The target is an (S)-ureidoglycine aminohydrolase cupin domain-containing protein, with the sequence: MAGAVEERLGIKIERNPSEARLSELGIRSWPTWGCEVSEFPWTYSGTETCYLIRGKVKVTPAGETDSVEFGAGDLVIFPDGMSCTWKVSEAVHKHYRFD

The starting binder is a nanobody (VHH), with the sequence: EVQLVESGGGVVQPGGSLRLSCAASGFTFLIYPMHWVRQAPGKGPEWVSSIQSDGSETLYADSVKGRFTISRDNSKNTLYLQMNSLRPEDTALYYCARTKNQYFDWNNPLGQIDYSSQGTLVTVSS

The two are predicted to dock like this:
Amino acid sequence: MAGAVEERLGIKIERNPSEARLSELGIRSWPTWGCEVSEFPWTYSGTETCYLIRGKVKVTPAGETDSVEFGAGDLVIFPDGMSCTWKVSEAVHKHYRFD
Amino acid sequence: EVQLVESGGGVVQPGGSLRLSCAASGFTFLIYPMHWVRQAPGKGPEWVSSIQSDGSETLYADSVKGRFTISRDNSKNTLYLQMNSLRPEDTALYYCARTKNQYFDWNNPLGQIDYSSQGTLVTVSS
């Protein structure tokens, strides 16, 4: 039930956190967002925490050749000010929150 | 350059229908929630409706619920507003809008708009 936690290229990922953990965070009450299979640039204005209900994504920070991959069941934190490219290979539906 | 260009306004009798379109270019349309806003003569702007980036969720002002339908076609970068059962009080300049980022504060619909179209006039009168 407890998920793996990692940080790569400035992005933090907690893999498959337990339902108890999600409840403690209040994730299910956060607003939602989604997008189709696509590829687009993005820059974060503020720290974003998100939990993917479905999807498969590869994020490449600007200036990097390596990417961070995540998908359904992952809790991901993006740092304020990061510029990156999102490559969505399976349509995304997620809960998100700014800090 | 971000551009939003609307069309479909006109004069219609009470009880009639109109369909507004909003063509988007210069940004990744499919990741942004989109909005319709209207401004009646002598009044401030009034939020009308919003739709999630992927179309999965829609929200309407109480004044238009059951009569207006927002939709989008991401393959055509186009936002729509189907307006049925029009009333004289729906007379306004209608424009489409985008927020500063891909996220939208549903508690403050007007405060985050960074781009809007010029508007198309809808006149409902006999």

The site lies mostly on β-strands of the target. It combines aromatic side chains (Trp33, Phe40, Trp42, Tyr96, Phe98), accessible backbone from Thr32 to Gly34, and the charged residues Glu48 and Lys94. All structures and outcomes here are computed predictions, untested by experiment. Numbering is sequential along each chain and follows no antibody scheme. Each mutant is made from and compared with the reference, the best design so far, which is initially the starting nanobody.

The CDR1 mutant p.Ile31Tyr/p.Tyr32Leu is strongly disfavored by the calculation. In the reference, binder Ile31 lies against target Trp33, Phe40 and Trp42 and hydrogen-bonds to Trp33 through its backbone, while binder Tyr32 only grazes Trp42. The mutant cannot be placed reliably on the target. A tyrosine may be too large for the space Ile31 fills, but the two mutations are not separated.

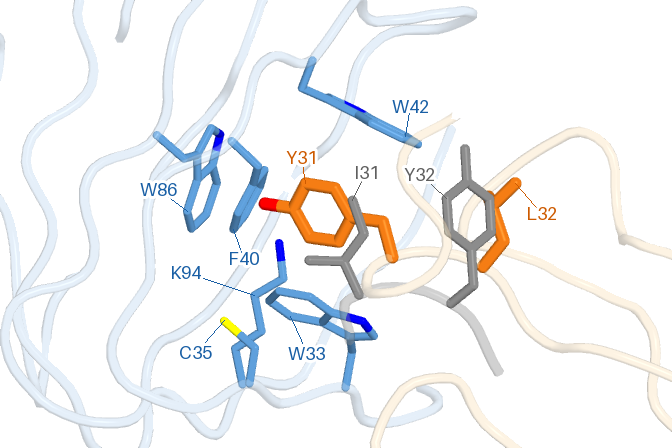
Binder p.Ile31Tyr/p.Tyr32Leu near target Trp33, Phe40 and Trp42, with old side chains in gray, new ones in orange and target residues in blue. Here and below, any dashes link polar atoms that lie close in one sampled model; the text counts only contacts that most of the models share.

Also in CDR1, p.Leu30Val is expected to reduce affinity. Binder Leu30 rests against target Ser38, whereas valine makes only marginal contact with Ser38 and Cys35. The shorter, β-branched side chain probably reaches this surface less well.

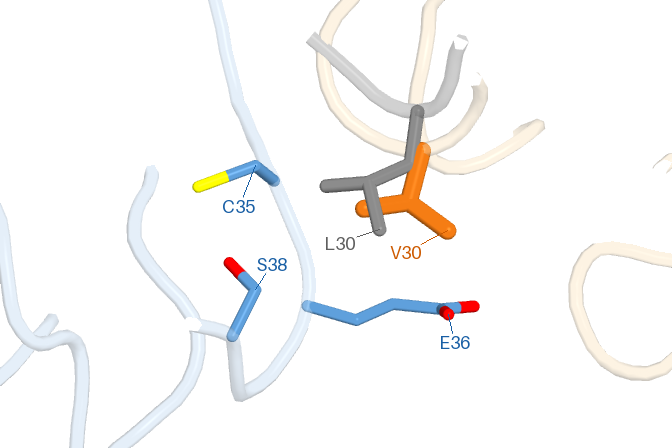
Binder p.Leu30Val with target Cys35, Glu36 and Ser38.

For p.Ser53Arg/p.Phe104Tyr, in CDR2 and CDR3, a large loss of affinity is expected. Binder Ser53 hydrogen-bonds to the backbone of target Gly34, and binder Phe104 just brushes target Tyr96. No dependable binding mode emerges for the mutant. A serine so near the target's main chain may leave little room for arginine, although the change at 104 could contribute.

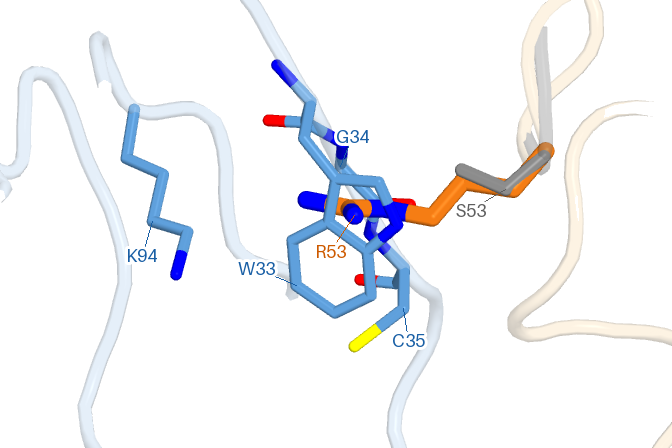
Binder p.Ser53Arg, overlaid on the reference pose, with target Trp33, Gly34, Cys35 and Lys94.

The pair p.Leu30Ser/p.Ser53Ala is heavily disfavored by the calculation. It removes both the leucine that meets target Ser38 and the hydroxyl available to the Gly34 backbone, and the binder's position becomes uncertain. Either loss could be responsible.

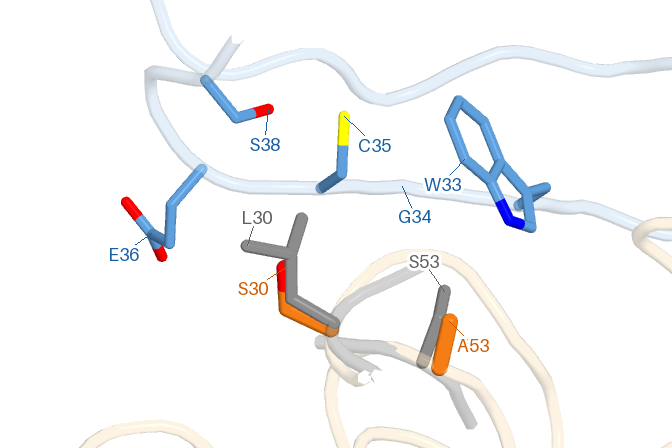
Binder p.Leu30Ser/p.Ser53Ala with target Trp33, Gly34 and Ser38.

The mutant p.Thr28Phe/p.Asn101Tyr, in CDR1 and CDR3, is favored by the calculation and becomes the reference. Binder Thr28 contacts target Phe40, and phenylalanine extends that contact to Pro41. Binder Asn101 meets only target Trp42, whereas tyrosine sits among Trp33, Trp42, Tyr96 and Phe98. It also hydrogen-bonds to target Glu48 and Lys94 and, through its backbone, to Tyr96. Tyrosine plausibly suits this spot because its ring matches the aromatic surroundings and its hydroxyl can both donate and accept a hydrogen bond.

The neighboring binder residues adjust. Gln102 leaves target Trp33 and Trp42 for Phe98 and a hydrogen bond to the Ser45 backbone, and Tyr103, the original partner of Glu48 and Lys94, loses contact with Trp33. The contacts change most at 101, but the gain belongs to the pair of mutations.

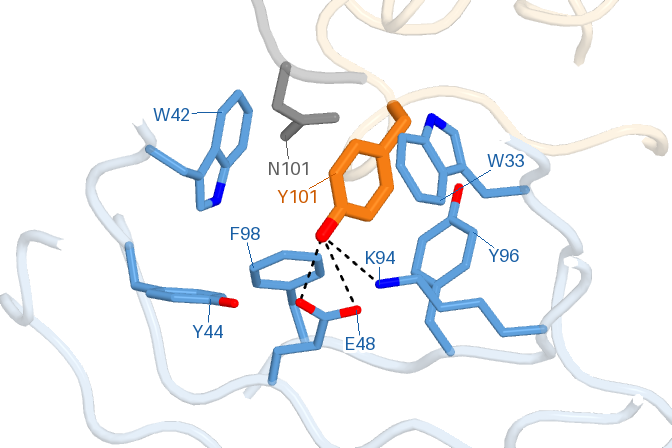
Binder p.Asn101Tyr, with the old binder overlaid on the new pose, among target Trp33, Trp42, Glu48, Lys94, Tyr96 and Phe98.

At the same positions, p.Phe28Trp/p.Tyr101Phe is expected to reduce affinity. Binder Trp28 keeps the contacts with target Phe40 and Pro41, but Phe101 has no persistent partner on the target. CDR3 partly reverts: Gln102 gives up target Ser45 and Phe98 for Trp42, and Tyr103 regains Trp33 and a hydrogen bond to Glu48. This suggests that the Tyr101 hydroxyl is what holds the ring in place.

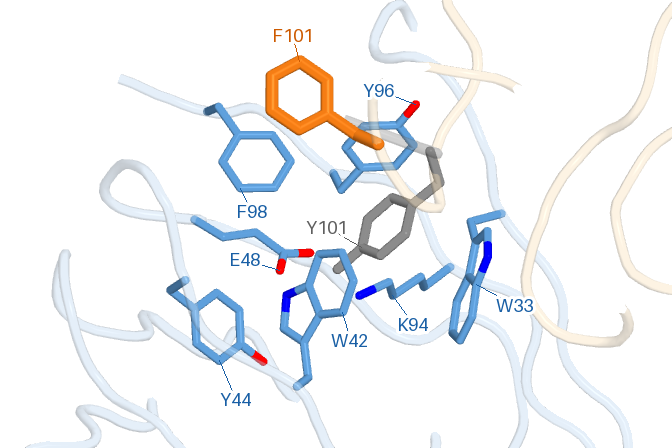
Binder p.Tyr101Phe with target Trp33, Trp42, Glu48, Lys94 and Tyr96.

With p.Gln52Leu/p.Tyr101Val, in CDR2 and CDR3, the expected affinity falls sharply. Leucine cannot supply the side-chain hydrogen bond from binder Gln52 to the backbone of target Thr32, and valine has neither the ring nor the hydroxyl of Tyr101. The mutant lacks a well-defined pose, and the cost of each mutation alone is unknown.

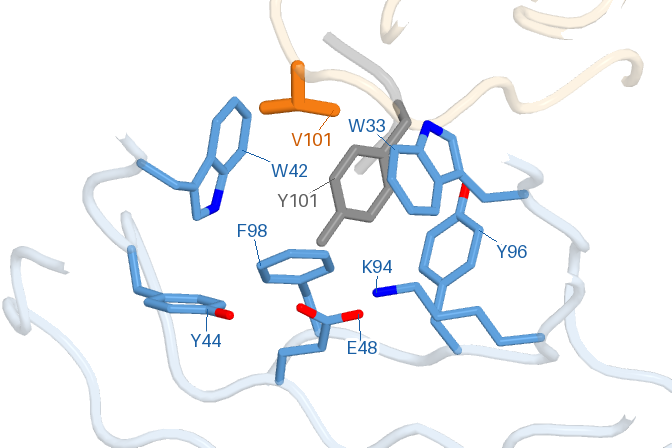
Binder p.Tyr101Val, overlaid on the reference pose, with target Trp33, Trp42, Glu48, Lys94 and Tyr96.

The combination p.Ser53Gln/p.Phe104Val is strongly disfavored by the calculation. In the current reference, binder Ser53 hydrogen-bonds to target Trp33 as well as the Gly34 backbone, while binder Phe104 remains at the fringe of target Tyr96. The mutant is not docked with any certainty. Glutamine is polar but may be too long to reproduce the serine's bonds, and a role for Phe104 in supporting CDR3 cannot be excluded.

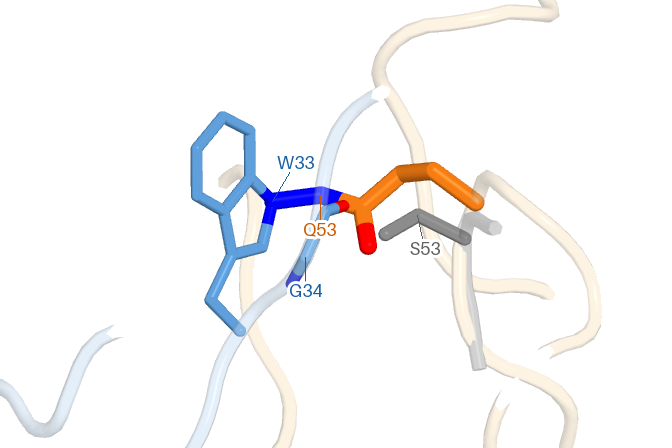
Binder p.Ser53Gln with target Trp33 and Gly34.

Within CDR2, p.Ser53Gln/p.Asp54Thr is expected to reduce affinity greatly. Binder Asp54 lies against target Gly34, next to the Ser53 hydrogen bonds, and no reliable complex is obtained once both are replaced. Gln53 is shared with the preceding mutant, which casts suspicion on it without isolating its effect.

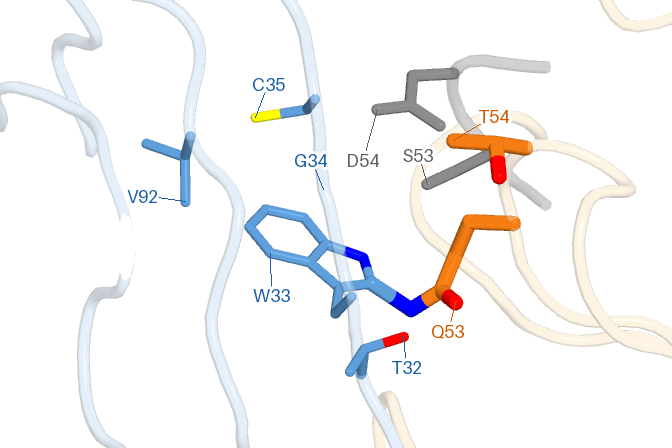
Binder p.Ser53Gln/p.Asp54Thr with target Thr32, Trp33, Gly34 and Cys35.

The single mutation p.Leu30Lys is disfavored by a wide margin in the calculation. A flexible, charged side chain replaces the leucine beside target Ser38, and the binder no longer has a settled position. The cost of partly burying a charge is one possible explanation.

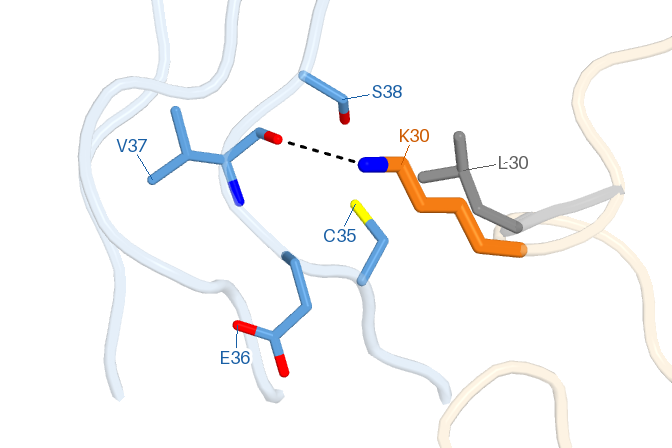
Binder p.Leu30Lys with target Cys35, Glu36, Val37 and Ser38.

For p.Ser53Asp, the calculation is strongly unfavorable. The serine's bonds to target Trp33 and Gly34 give way to an ill-defined complex. Aspartate is larger, charged and normally unable to donate a side-chain hydrogen bond, any of which could matter beside the target backbone. This single mutation shows that position 53 is sensitive in its own right.

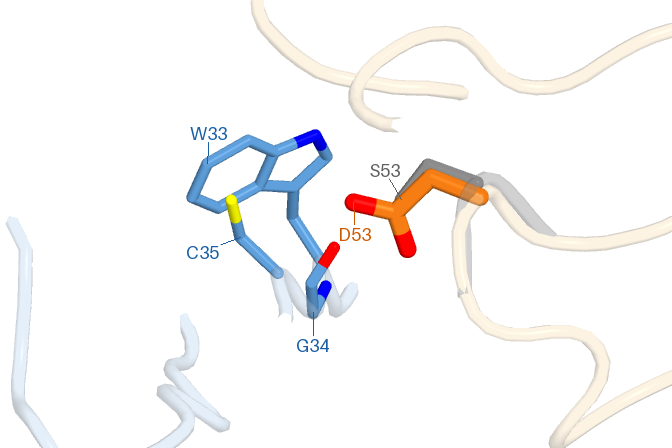
Binder p.Ser53Asp, overlaid on the reference pose, with target Trp33, Gly34 and Cys35.

On its own, p.Phe28Trp is expected to enhance affinity, and it is carried forward into the reference. Tryptophan contacts the same target residues as phenylalanine, Phe40 and Pro41, so the benefit may come from the broader ring covering them more fully. The earlier p.Phe28Trp/p.Tyr101Phe mutant differs from this one only by the Tyr101 hydroxyl, which ties its poorer outcome to the loss of that group.

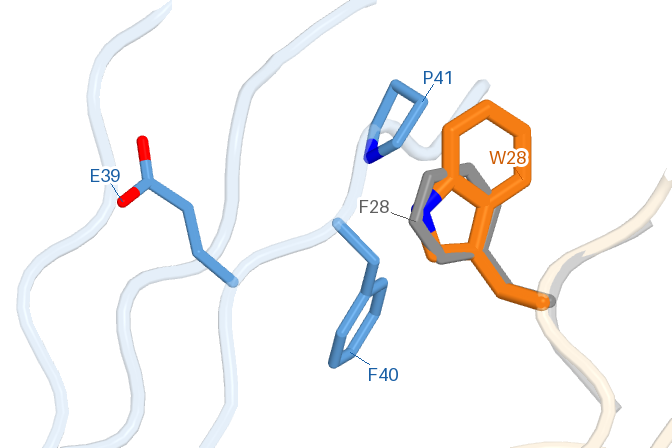
Binder p.Phe28Trp with target Glu39, Phe40 and Pro41.

In CDR3, p.Gln102Val brings a large expected reduction in affinity. Binder Gln102 hydrogen-bonds to the backbone of target Ser45 and leans on Phe98, whereas the valine mutant has no trustworthy placement. Valine probably lacks both the reach and the polar tip for this arrangement.

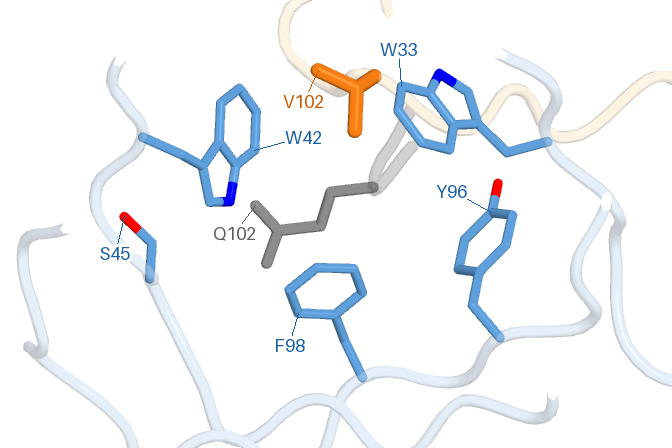
Binder p.Gln102Val, overlaid on the reference pose, with target Trp42, Ser45 and Phe98.

The CDR2 mutation p.Asp54Asn is heavily disfavored by the calculation. Binder Asp54 contacts only target Gly34, yet its nearly same-sized, neutral replacement leaves the binding mode unresolved. That contact does not explain so large an effect. The carboxylate may help to shape the CDR2 turn.

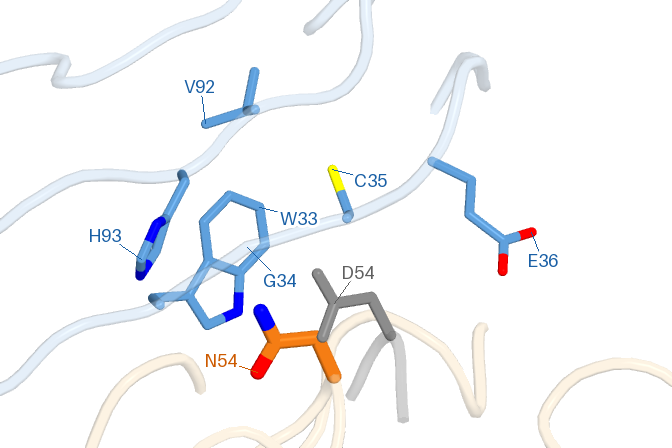
Binder p.Asp54Asn with target Gly34, Cys35, Glu36 and Val92.

The CDR3 pair p.Tyr101Ala/p.Phe104Tyr is expected to reduce affinity substantially. Alanine retains only the contact with target Trp42, losing the other aromatic neighbors and the hydrogen bonds to Glu48, Lys94 and Tyr96. Binder Phe104 skims target Pro31 and Tyr96, and Tyr104 skims only the latter. The binder also shifts, separating its Leu30 from target Ser38 and its framework residue Asn74 from target Glu36. Loss of Tyr101 is the likelier cause, although this mutant does not isolate it.

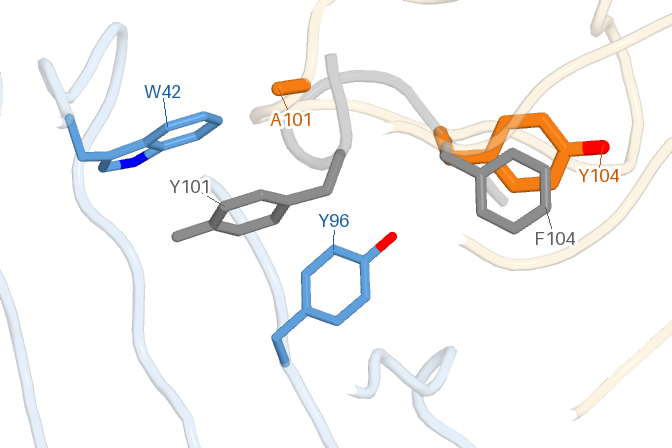
Binder p.Tyr101Ala/p.Phe104Tyr, with the old binder overlaid on the new pose, beside target Trp42 and Tyr96.

In CDR1, p.Leu30Phe is strongly disfavored by the calculation. The ring keeps the contact with target Ser38 and adds Cys35 and Phe40, but binder Asn74 loses its hydrogen bond and packing with target Glu36. Touching more of the target locally therefore need not improve a design. Together with the valine and lysine results, this suggests that position 30 needs about the size and nonpolar character of leucine.

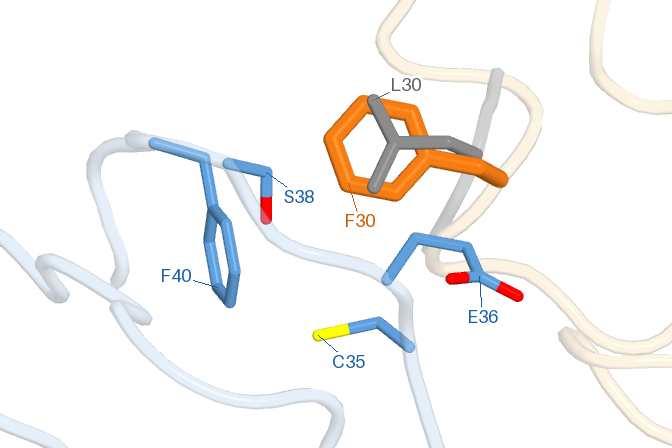
Binder p.Leu30Phe with target Cys35, Glu36, Ser38 and Phe40.

For p.Asp54Leu/p.Asp105Thr, in CDR2 and CDR3, much lower affinity is expected. Binder Asp54 adjoins target Gly34, binder Asp105 has no lasting target contact, and the mutant cannot be positioned with confidence. The result agrees with the sensitivity already seen at 54, though an indirect effect of Thr105 on CDR3 is possible.

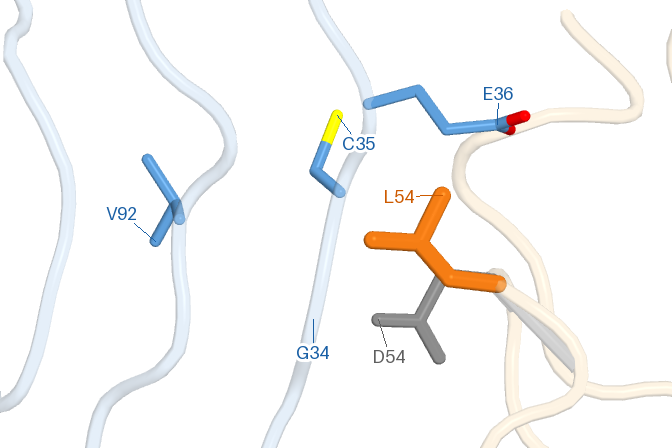
Binder p.Asp54Leu, overlaid on the reference pose, with target Gly34, Cys35, Glu36 and Val92.

The best design overall carries p.Thr28Trp/p.Asn101Tyr relative to the starting nanobody. It is favored over the start by the calculation, and its interface is predicted with moderate confidence. Its sequence is: EVQLVESGGGVVQPGGSLRLSCAASGFWFLIYPMHWVRQAPGKGPEWVSSIQSDGSETLYADSVKGRFTISRDNSKNTLYLQMNSLRPEDTALYYCARTKYQYFDWNNPLGQIDYSSQGTLVTVSS

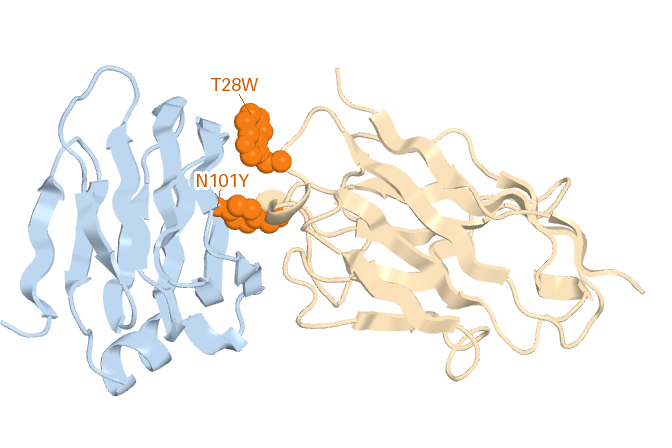
The final complex, with the target in pale blue, the binder in pale orange and the side chains of p.Thr28Trp/p.Asn101Tyr as orange spheres.

The predictions favor a binder that brings aromatic side chains to two patches of this target. At binder position 28, tryptophan is preferred to phenylalanine over target Phe40 and Pro41. At 101, tyrosine supplies both a ring for target Trp33, Trp42, Tyr96 and Phe98 and a hydroxyl for Glu48 and Lys94. Beside it, the long, polar Gln102 reaches the backbone of target Ser45, and Lys100 lies against target Trp42.

Elsewhere the predictions favor the starting residues. These are the aliphatic Leu30 at target Ser38, Ile31 among target Trp33, Phe40 and Trp42, and Gln52, Ser53 and Asp54 along the target backbone from Thr32 to Gly34, with a small hydroxyl at 53 and a carboxylate at 54. The evidence for Ile31 and Gln52 is weaker because each is changed only in a double mutant. The changes to avoid are removing the hydroxyl at 101, adding bulk or charge at 53, neutralizing Asp54, placing a short nonpolar residue at 102, and making position 30 smaller, aromatic or charged.